Changing an antibody against CARD19, one residue at a time

The target is caspase recruitment domain-containing protein 19 (CARD19), possibly a single domain of it.

Target sequence: MTDLDDYHEQLQKDAHFLCSDQRMDTELVDRLVLQLNRIYPQILSDKEAHRFRNQSVPTKVRLAELLKHLNEKGEESCHEFYRGLHIHAEDIYYSLPSRVRQRGENT

Starting antibody Fv, with heavy (H:) and light (L:) chains each numbered sequentially: VH: QVKLVQSGAEVKKPGASVKVSCKASGYTFTRNYMAWVRQAPGQGLEWIGEIRIKDGKKNYAQKFQGRATMTADTSTSTVYMELSSLRSEDTAVYYCARLTYPDRVMDVWGQGTTVTVSS VL: DIQMTQSPSSLSASVGDRVTITCQASQDILLYLNWYQQKPGKAPKLLIYYAKKLQSGVPSRFSGSGSGTDYTFTISSLQPEDIATYYCQQDFGLPRTFGGGTKVEIK

Modelled complex:
């Protein structure tokens, strides 16, 4: 019943789904990286944002590296990723393993 | 039903401190942040800061850094905001507001606590 | 800090009129824009979040639109109970900042 509340734990649960979902395309991933770079306080430095927007790296690889990086940065970074996903990709957001399990608890 | 109930009105002298409480009910208290927002008479809304209930992490607007202190008591589902070194310009209604999980939108507000600072 | 410039500061309109309030951010806030209604002596009430999503229980005559730095709040047909002050607020960055408010009155 009680939610664990850890966004980094939720991201660990959701990482495989996110990296496998075709809707996590280059445009969405680039938008999420831009948001994390421009939000206050900044989650991704300019150097990090450049790294994750490097078009010579396949999008699935960039996404996997991004999710690992956010998890290592801590709870707030993972939280901001979910805020971004919710606003820019609501259909993916409500499909996540972490959201499907929690939906009944929060409604 | 989600509800935030704040402590009653306060009258203080310049230089004193005030501690306002905000008791939450109807939701999982530790899952959310709580924000504090104030409104001086006839003026707009001003964010003071917010506290992550789970672990007590705090963010304050720079204007209030060093004067405002937020704490949470999970055993009573209550958040406190203390403002020290009061001045007449601190006269305002002080609101607590729940930040939604996970979106951090201020969706439920307390009724407000009027703090009057006068000599 | 992200400044929010809201206009007009006040307006008068007749019942049934379309009312439009604008809010401009000092930088791109990527749809992280909320609208609140505040009636005299009451706490603010959330109407719209993420620029255009209607909060549960809010009448459909209220709507939001915009992107980037420019956002608009609309009441499609003003009702007597809509007399209030309306605030925009960004939650893209900290500190969270509000527009100056728009007082709406009935002629």
């Amino acid at each position: 019943m009680t939610d664990l509340d850890d966004y980094h734990e939720q991201l660990q649960k959701d990482a495989h789904f996110l990296c496998s979902d075709q809707r996590m395309d280059t445009e969405l991933v680039d938008r999420l990286v831009l948001q994390l770079n421009r939000i206050y306080p900044q989650i991704l430095s300019d150097k990090e944002a450049h790294r994750f927007r490097n078009q010579s790296v396949p999008t699935k690889v960039r996404l996997a590296e991004l999710l690992k990086h956010l998890n290592e940065k801590g709870e707030e970074s993972c939280h901001e990723f979910y805020r971004g996903l919710h606003i820019h990709a609501e259909d993916i957001y409500y499909s996540l393993p972490s959201r499907v399990r929690q939906r009944g608890e929060n409604t | 039903q989600v509800k935030l109930v704040q402590s009653g009105a306060e009258v203080k002298k310049p230089g004193a401190s005030v501690k306002v409480s905000c008791k939450a009910s109807g939701y999982t208290f530790t899952r959310n942040y709580m924000a504090w927002v104030r409104q001086a008479p006839g003026q707009g809304l001003e964010w003071i800061g917010e506290i992550r209930i789970k672990d007590g992490k705090k963010n304050y607007a720079q204007k209030f850094q060093g004067r405002a202190t937020m704490t949470a008591d999970t055993s009573t589902s209550t958040v406190y905001m203390e403002l020290s070194s009061l001045r007449s310009e601190d006269t305002a209604v002080y609101y607590c507001a729940r930040l939604t999980y996970p979106d951090r939108v201020m969706d439920v507000w307390g009724q407000g606590t009027t703090v009057t600072v006068s000599s | 800090d992200i400044q929010m410039t809201q206009s007009p500061s006040s307006l008068s309109a007749s019942v049934g009129d379309r009312v439009t309030i604008t809010c401009q951010a000092s930088q791109d806030i990527l749809l992280y824009l909320n609208w609140y209604q505040q009636k005299p002596g009451k706490a603010p009430k959330l109407l719209i979040y993420y620029a255009k999503k209607l909060q549960s229980g809010v009448p459909s005559r209220f709507s939001g639109s915009g992107s980037g730095t420019d956002y608009t709040f609309t009441i499609s047909s003003l009702q007597p109970e809509d007399i209030a002050t309306y605030y925009c607020q960004q939650d893209f960055g900290l500190p969270r900042t509000f527009g100056g408010g728009t007082k709406v009155e009935i002629k």

Every structure and binding outcome here comes from prediction, and none has been measured.

Problem 1. The starting design is the parent, meaning the best design so far. Its L:K53, in CDR-L2, forms a salt bridge with target E90 (target residues carry no prefix). What does L:K53I do?

Solution. The mutant scores far below the parent, and the antibody can no longer be placed reliably on the target. Isoleucine cannot pair with a carboxylate, so the lost salt bridge is the likely cause.

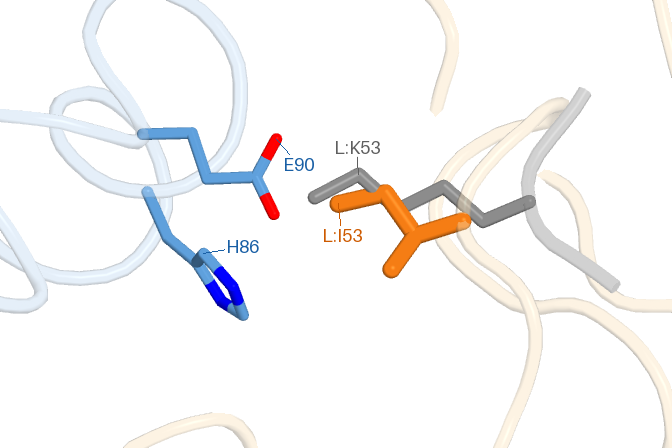
L:K53I near H86 and E90, with the old side chain in gray, the new one in orange and target residues in blue. Dashes in these pictures mark polar contacts in a single prediction; some don't hold up in repeat predictions, and the text doesn't count them.

Problem 2. H:R104, in CDR-H3, makes salt bridges with E76 and E80, hydrogen-bonds to H79, and lies against H79 and the similarly charged R83. How does H:R104A fare?

Solution. This change is predicted to impair binding severely. No dependable binding pose emerges. Alanine probably leaves too little side chain to reach this helical surface, giving up polar and shape contacts together.

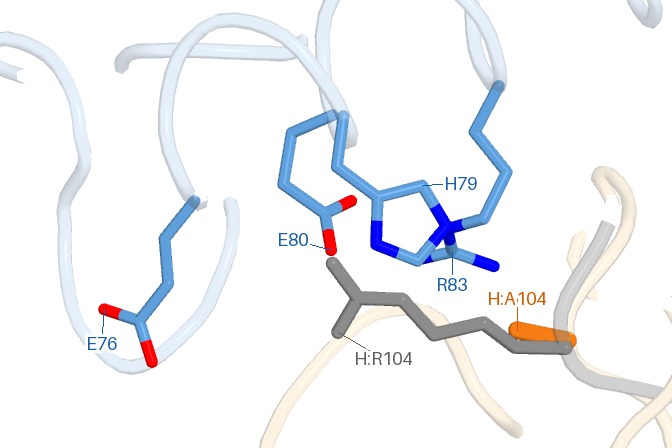
H:R104A with E76, H79, E80 and R83.

Problem 3. H:P102, in CDR-H3, rests against Y7 and Y93, and its backbone hydrogen-bonds to H79. What follows from H:P102E?

Solution. The change is expected to enhance affinity, and the mutant becomes the parent. Glutamate keeps the backbone bond, adds a hydrogen bond to Y93 and forms a salt bridge with R99. Elsewhere, L:D91 pairs with R83 and L:R96 no longer crowds that arginine, though H:Y33 loses touch with H79 and L:Y32 with the R83 backbone. Better charge matching plausibly outweighs these losses.

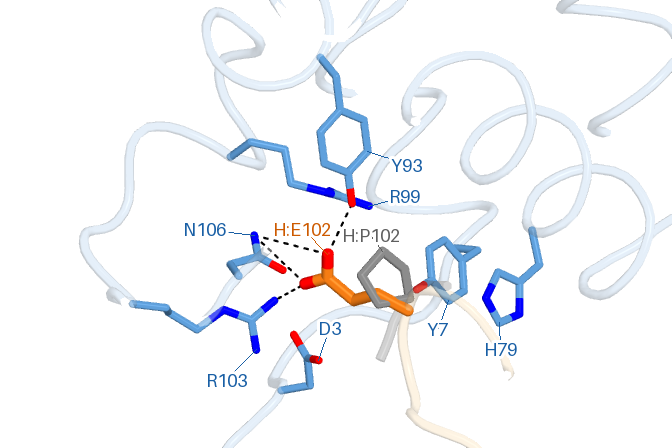
H:P102E among Y7, H79, Y93 and R99.

Problem 4. H:E102 now bonds to Y93, R99 and, through its backbone, H79. How does H:E102H compare?

Solution. It scores below the parent. Histidine retains the backbone bond and both touches and hydrogen-bonds to Y7, but the links to Y93 and R99 disappear. A largely neutral ring seems a poor trade for the acid.

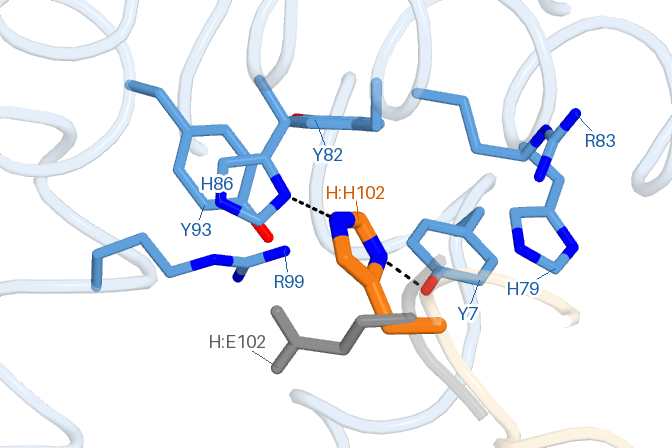
H:E102H beside Y7, H79, Y93 and R99.

Problem 5. H:Y101, also in CDR-H3, lies against Y7 and makes a backbone hydrogen bond to H79. What is the effect of H:Y101R?

Solution. Predicted binding is essentially unchanged, so the parent stays. Arginine keeps the backbone bond and leans on L4, while H:E102 settles against Y7 and Y93. The tyrosine ring may be dispensable because its neighbor can take over the contact.

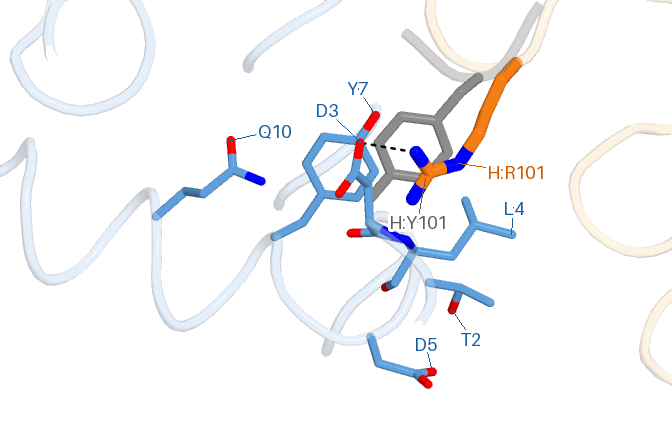
H:Y101R near L4, D5 and Y7.

Problem 6. H:R31, in CDR-H1, only grazes M1 and T2 at the target's N-terminus. What happens with H:R31T?

Solution. The change is expected to reduce affinity. Threonine just brushes D3, and H:Y101 gains contact with L4. Such faint contacts do not explain the decline, although arginine may benefit from a general attraction to the acidic stretch containing D3, D5 and D6.

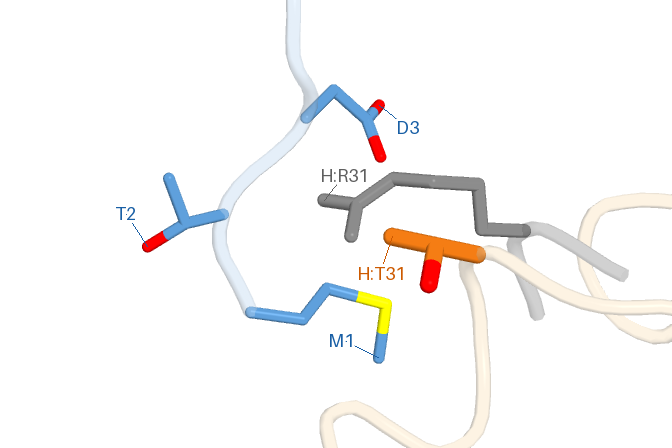
H:R31T with M1, T2 and D3.

Problem 7. H:Y33, in CDR-H1, has no lasting contact with the target in this parent. How does H:Y33R score?

Solution. It scores about level with the parent and is not kept. Arginine forms a salt bridge with E76, while L:Y32 loses contact with I87. The effects may cancel, or the new charge pair may add little once the cost of shedding water is paid.

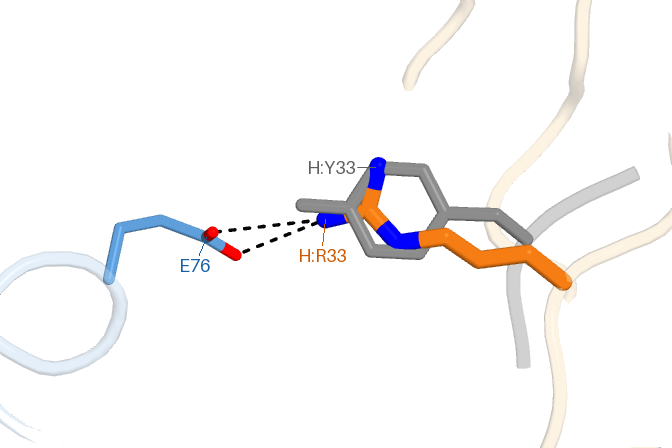
H:Y33R and E76.

Problem 8. H:D103, in CDR-H3, hydrogen-bonds to H86 and uses its backbone to bond to R83. What does lengthening it with H:D103E do?

Solution. Expected affinity hardly moves, and the parent stands. The backbone bond survives, the H86 bond goes, and the antibody shifts on the target. H:R31 meets L4, H:N59 bonds to Y40 and L:L31 reaches H88. However, the salt bridges from H:E102 to R99 and from L:D91 to R83 break, and L:Y32 leaves R83. The rearrangement appears to be an even trade.

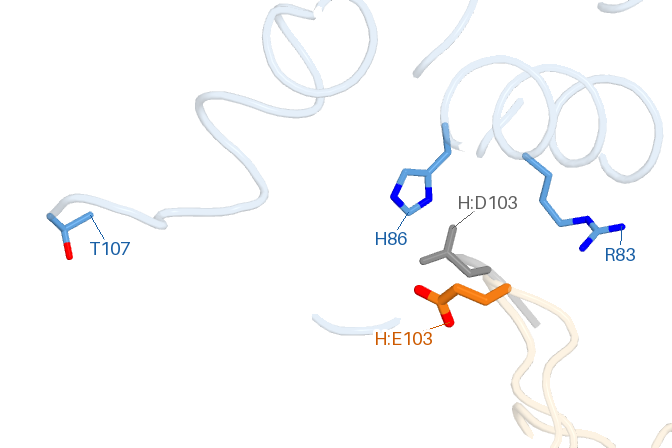
H:D103E beside R83 and H86.

Problem 9. H:E102 still engages H79, Y93 and R99. Glutamine has nearly the same shape without the charge, so what comes of H:E102Q?

Solution. The mutant is predicted to impair binding. Only the backbone bond to H79 remains. Because size barely changes, this comparison suggests that the negative charge itself is useful here.

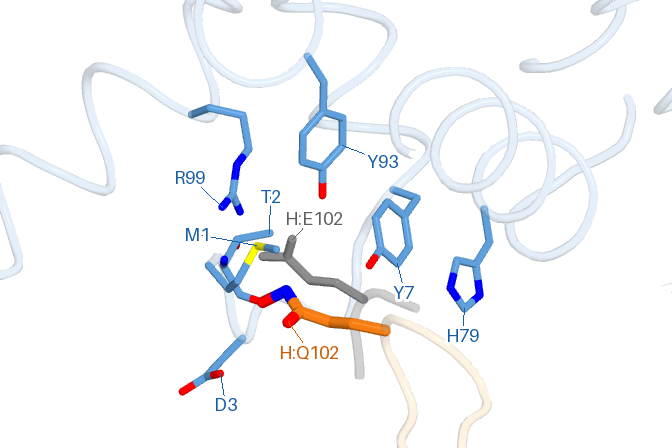
H:E102Q with Y7, H79, Y93 and R99.

Problem 10. L:Y32, in CDR-L1, hydrogen-bonds to Q35 and presses against Q35, R83 and I87. What is the result of L:Y32N?

Solution. The mutant scores far above the parent and replaces it. Asparagine preserves the Q35 bond and touches I39. New hydrogen bonds join H:N59 to Y40 and L:K53 to Y94, and L:L31 meets H88. Meanwhile H:D103 loses its bond to H86, H:R104 its bond to H79, and L:D91 its salt bridge with R83. A likely reading is that the bulky ring held the antibody in a less favorable position, and a small amide lets it settle while still satisfying Q35.

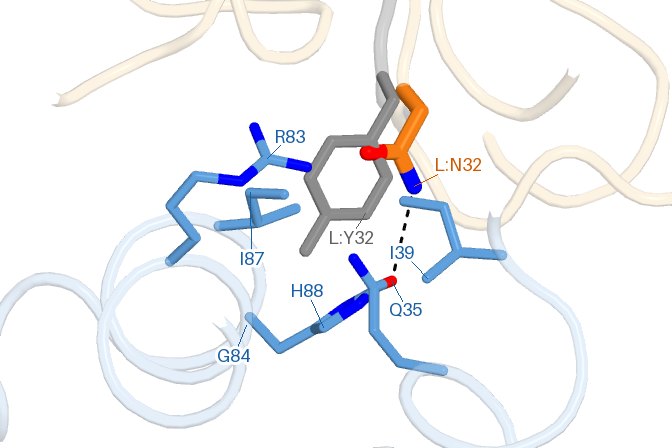
L:Y32N among Q35, I39, R83 and I87.

Problem 11. L:F92, in CDR-L3, lies against R38 and I39 and shares a backbone-to-backbone hydrogen bond with Y40. How does L:F92L fare?

Solution. It is predicted to improve binding and is carried forward as the parent. Leucine maintains the same contacts, while H:N59 closes against Y40 and L:L30 against R38. The smaller hydrophobic side chain probably allows its surroundings to fit more snugly.

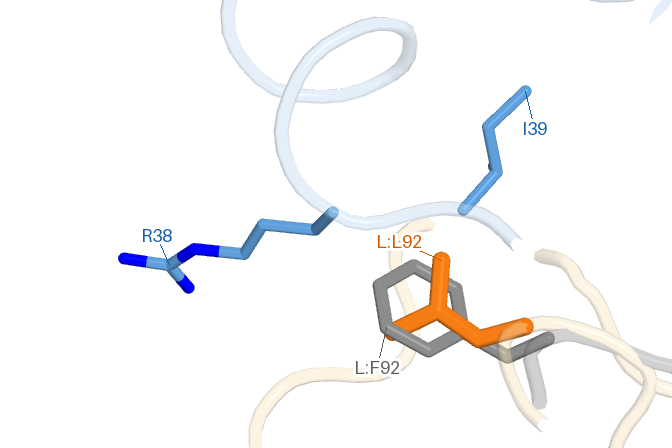
L:F92L next to R38 and I39.

Problem 12. In the current parent, the only steady contact of H:E102 is its backbone bond to H79. What does restoring the original residue with H:E102P do?

Solution. The reversion is expected to reduce affinity. Proline keeps the bond and rests against H79, and H:D103 regains H86, but L:K53 loses its bond to Y94. Glutamate is thus preferred even without a steady salt bridge, perhaps through longer-range attraction to the target's nearby arginines.

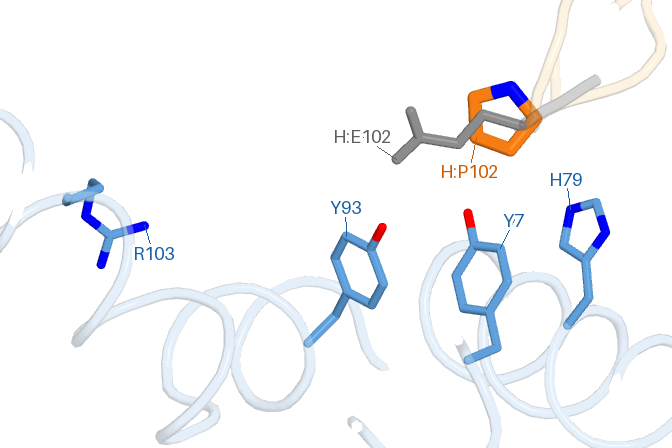
H:E102P near Y7, H79 and Y93.

Problem 13. H:R104 now forms a salt bridge with E80 and lies against R83, despite their shared charge. What about H:R104H?

Solution. Mutant and parent score about the same, so arginine stays. Histidine keeps contact with R83 but gives up the salt bridge. Relief from repulsion by R83 may offset the lost attraction to E80.

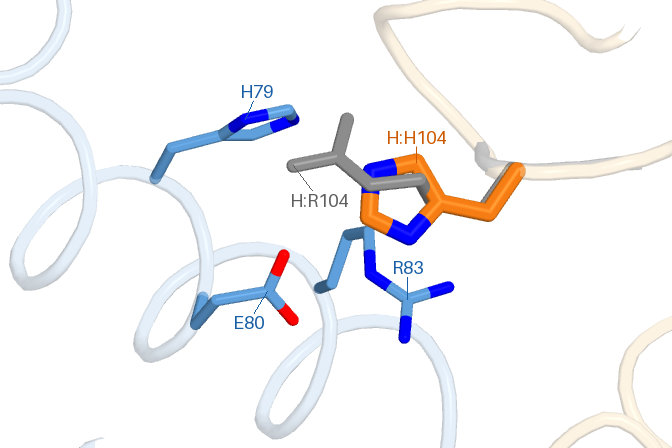
H:R104H with H79, E80 and R83.

Problem 14. H:R104 again starts out paired with E80 and touching R83. How does H:R104G compare?

Solution. This mutant falls below the parent in score. Glycine holds no persistent target contact, and a regained bond from H:D103 to H86 does not make up for it. Together with alanine and histidine, this suggests that the position needs enough side chain to reach the target. Glycine may also loosen the loop.

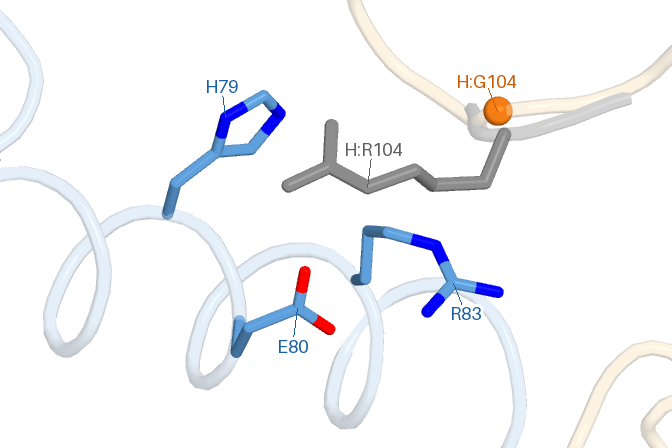
H:R104G beside H79, E80 and R83.

Problem 15. L:Y50, in CDR-L2, covers H86 and I87. What follows from L:Y50L?

Solution. Predicted affinity stays much the same, and the change is not adopted. Leucine touches only I87. Hydrogen bonds form from H:D103 to H86, from L:N32 to R83 and from L:K53 to the H86 backbone, while H:R104 leaves R83 and L:K53 leaves Y94. Hydrophobic contact with I87 seems sufficient when neighbors can attend to H86.

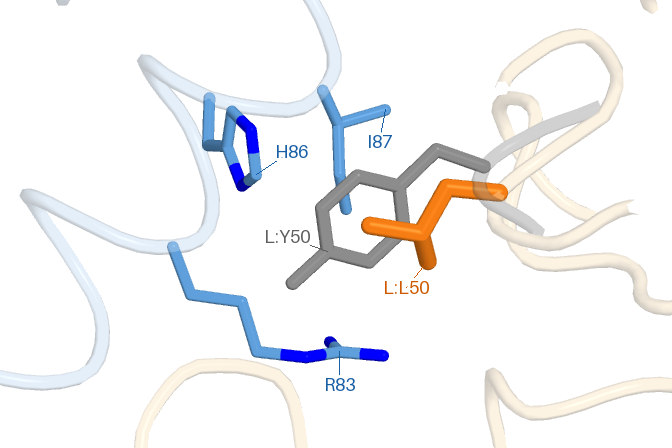
L:Y50L near R83, H86 and I87.

Problem 16. The parent retains H:R104, with its E80 salt bridge and R83 contact. What is the effect of H:R104Y?

Solution. Tyrosine is predicted to impair binding. It lies against H79 and R83, and hydrogen bonds appear from H:D103 to H86 and from L:Y50 to R83. Yet the E80 bridge is gone, H:N59 loses Y40 and L:K53 loses Y94. Since histidine is tolerated without that bridge, the more likely problem is a larger rigid ring disturbing the fit elsewhere.

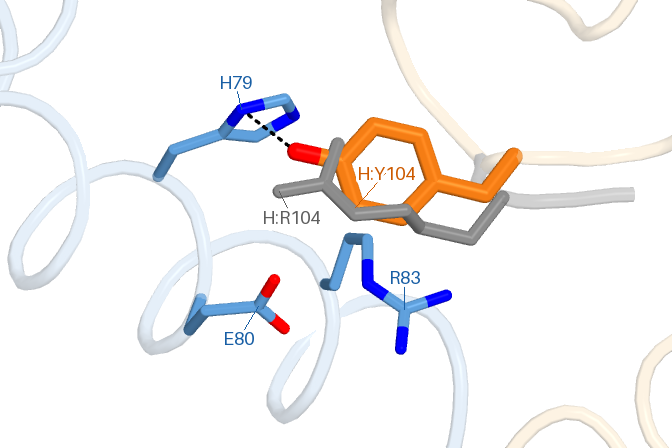
H:R104Y with H79, E80 and R83.

Problem 17. L:L30, in CDR-L1, nestles against L34 and R38, and its backbone hydrogen-bonds to H88. What does L:L30E do?

Solution. The change is expected to reduce affinity sharply. Glutamate merely skims Q35, R38, I87 and H88, forming no salt bridge with R38, and L:L31 also loses H88. This patch apparently wants a nonpolar partner for L34 and the aliphatic stem of R38, despite the arginine's charge.

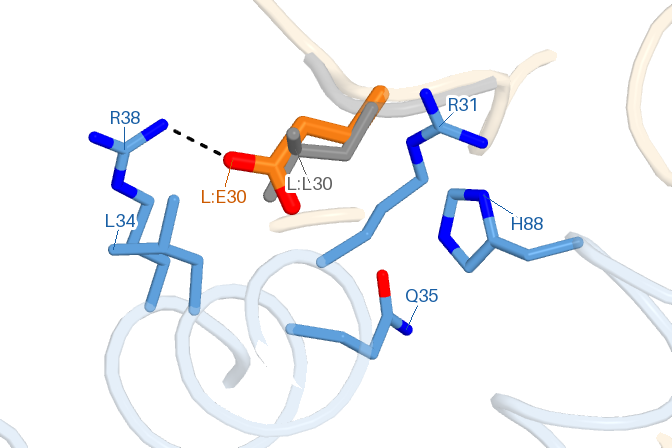
L:L30E among L34, Q35, R38 and H88.

The best design overall is the mutant from Problem 11, which combines H:P102E, L:Y32N and L:F92L. It scores far above the starting design, and its interface is predicted with confidence.

Final sequence: VH: QVKLVQSGAEVKKPGASVKVSCKASGYTFTRNYMAWVRQAPGQGLEWIGEIRIKDGKKNYAQKFQGRATMTADTSTSTVYMELSSLRSEDTAVYYCARLTYEDRVMDVWGQGTTVTVSS VL: DIQMTQSPSSLSASVGDRVTITCQASQDILLNLNWYQQKPGKAPKLLIYYAKKLQSGVPSRFSGSGSGTDYTFTISSLQPEDIATYYCQQDLGLPRTFGGGTKVEIK

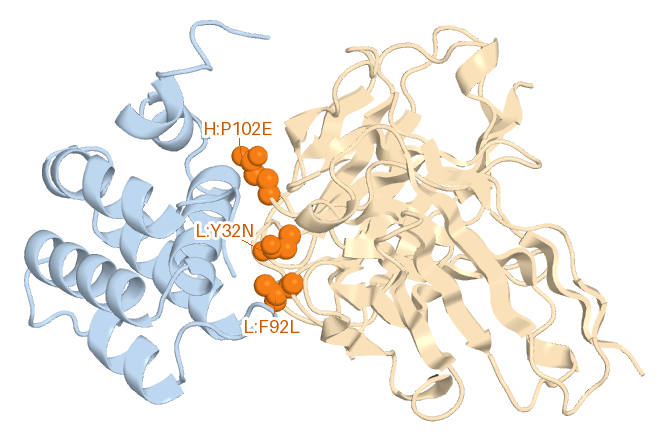
The whole final complex, with the target in pale blue, the binder in pale orange and side chains that differ from the start as orange spheres.

On the light chain, the predictions favor a hydrophobic residue at L:30 against L34 and R38, a small amide at L:32 bonding to Q35, and leucine over phenylalanine at L:92, beside R38 and I39. They also favor lysine at L:53, opposite E90 and Y94. L:50 accepts tyrosine or leucine against I87. L:L31 on I87 and H88, and H:N59 and L:L94 on Y40, round out this side, though these positions are untested.

On the heavy chain, the backbone of H:101 to H:103 holds H79 and R83, with some side-chain freedom at H:101 and H:103. The predictions prefer glutamate at H:102 and arginine or histidine at H:104, near E80 and R83. They also prefer arginine at H:31, which pairs with D5 in the final model, while the untested H:R52 pairs with E76.

The changes to avoid, on these predictions, are an acid at L:30, a return to tyrosine at L:32, isoleucine at L:53, threonine at H:31, loss of the charge at H:102, and either a tiny residue or tyrosine at H:104. Overall, the models favor complementary charges at selected sites and compact side chains that let the light chain sit close to the target.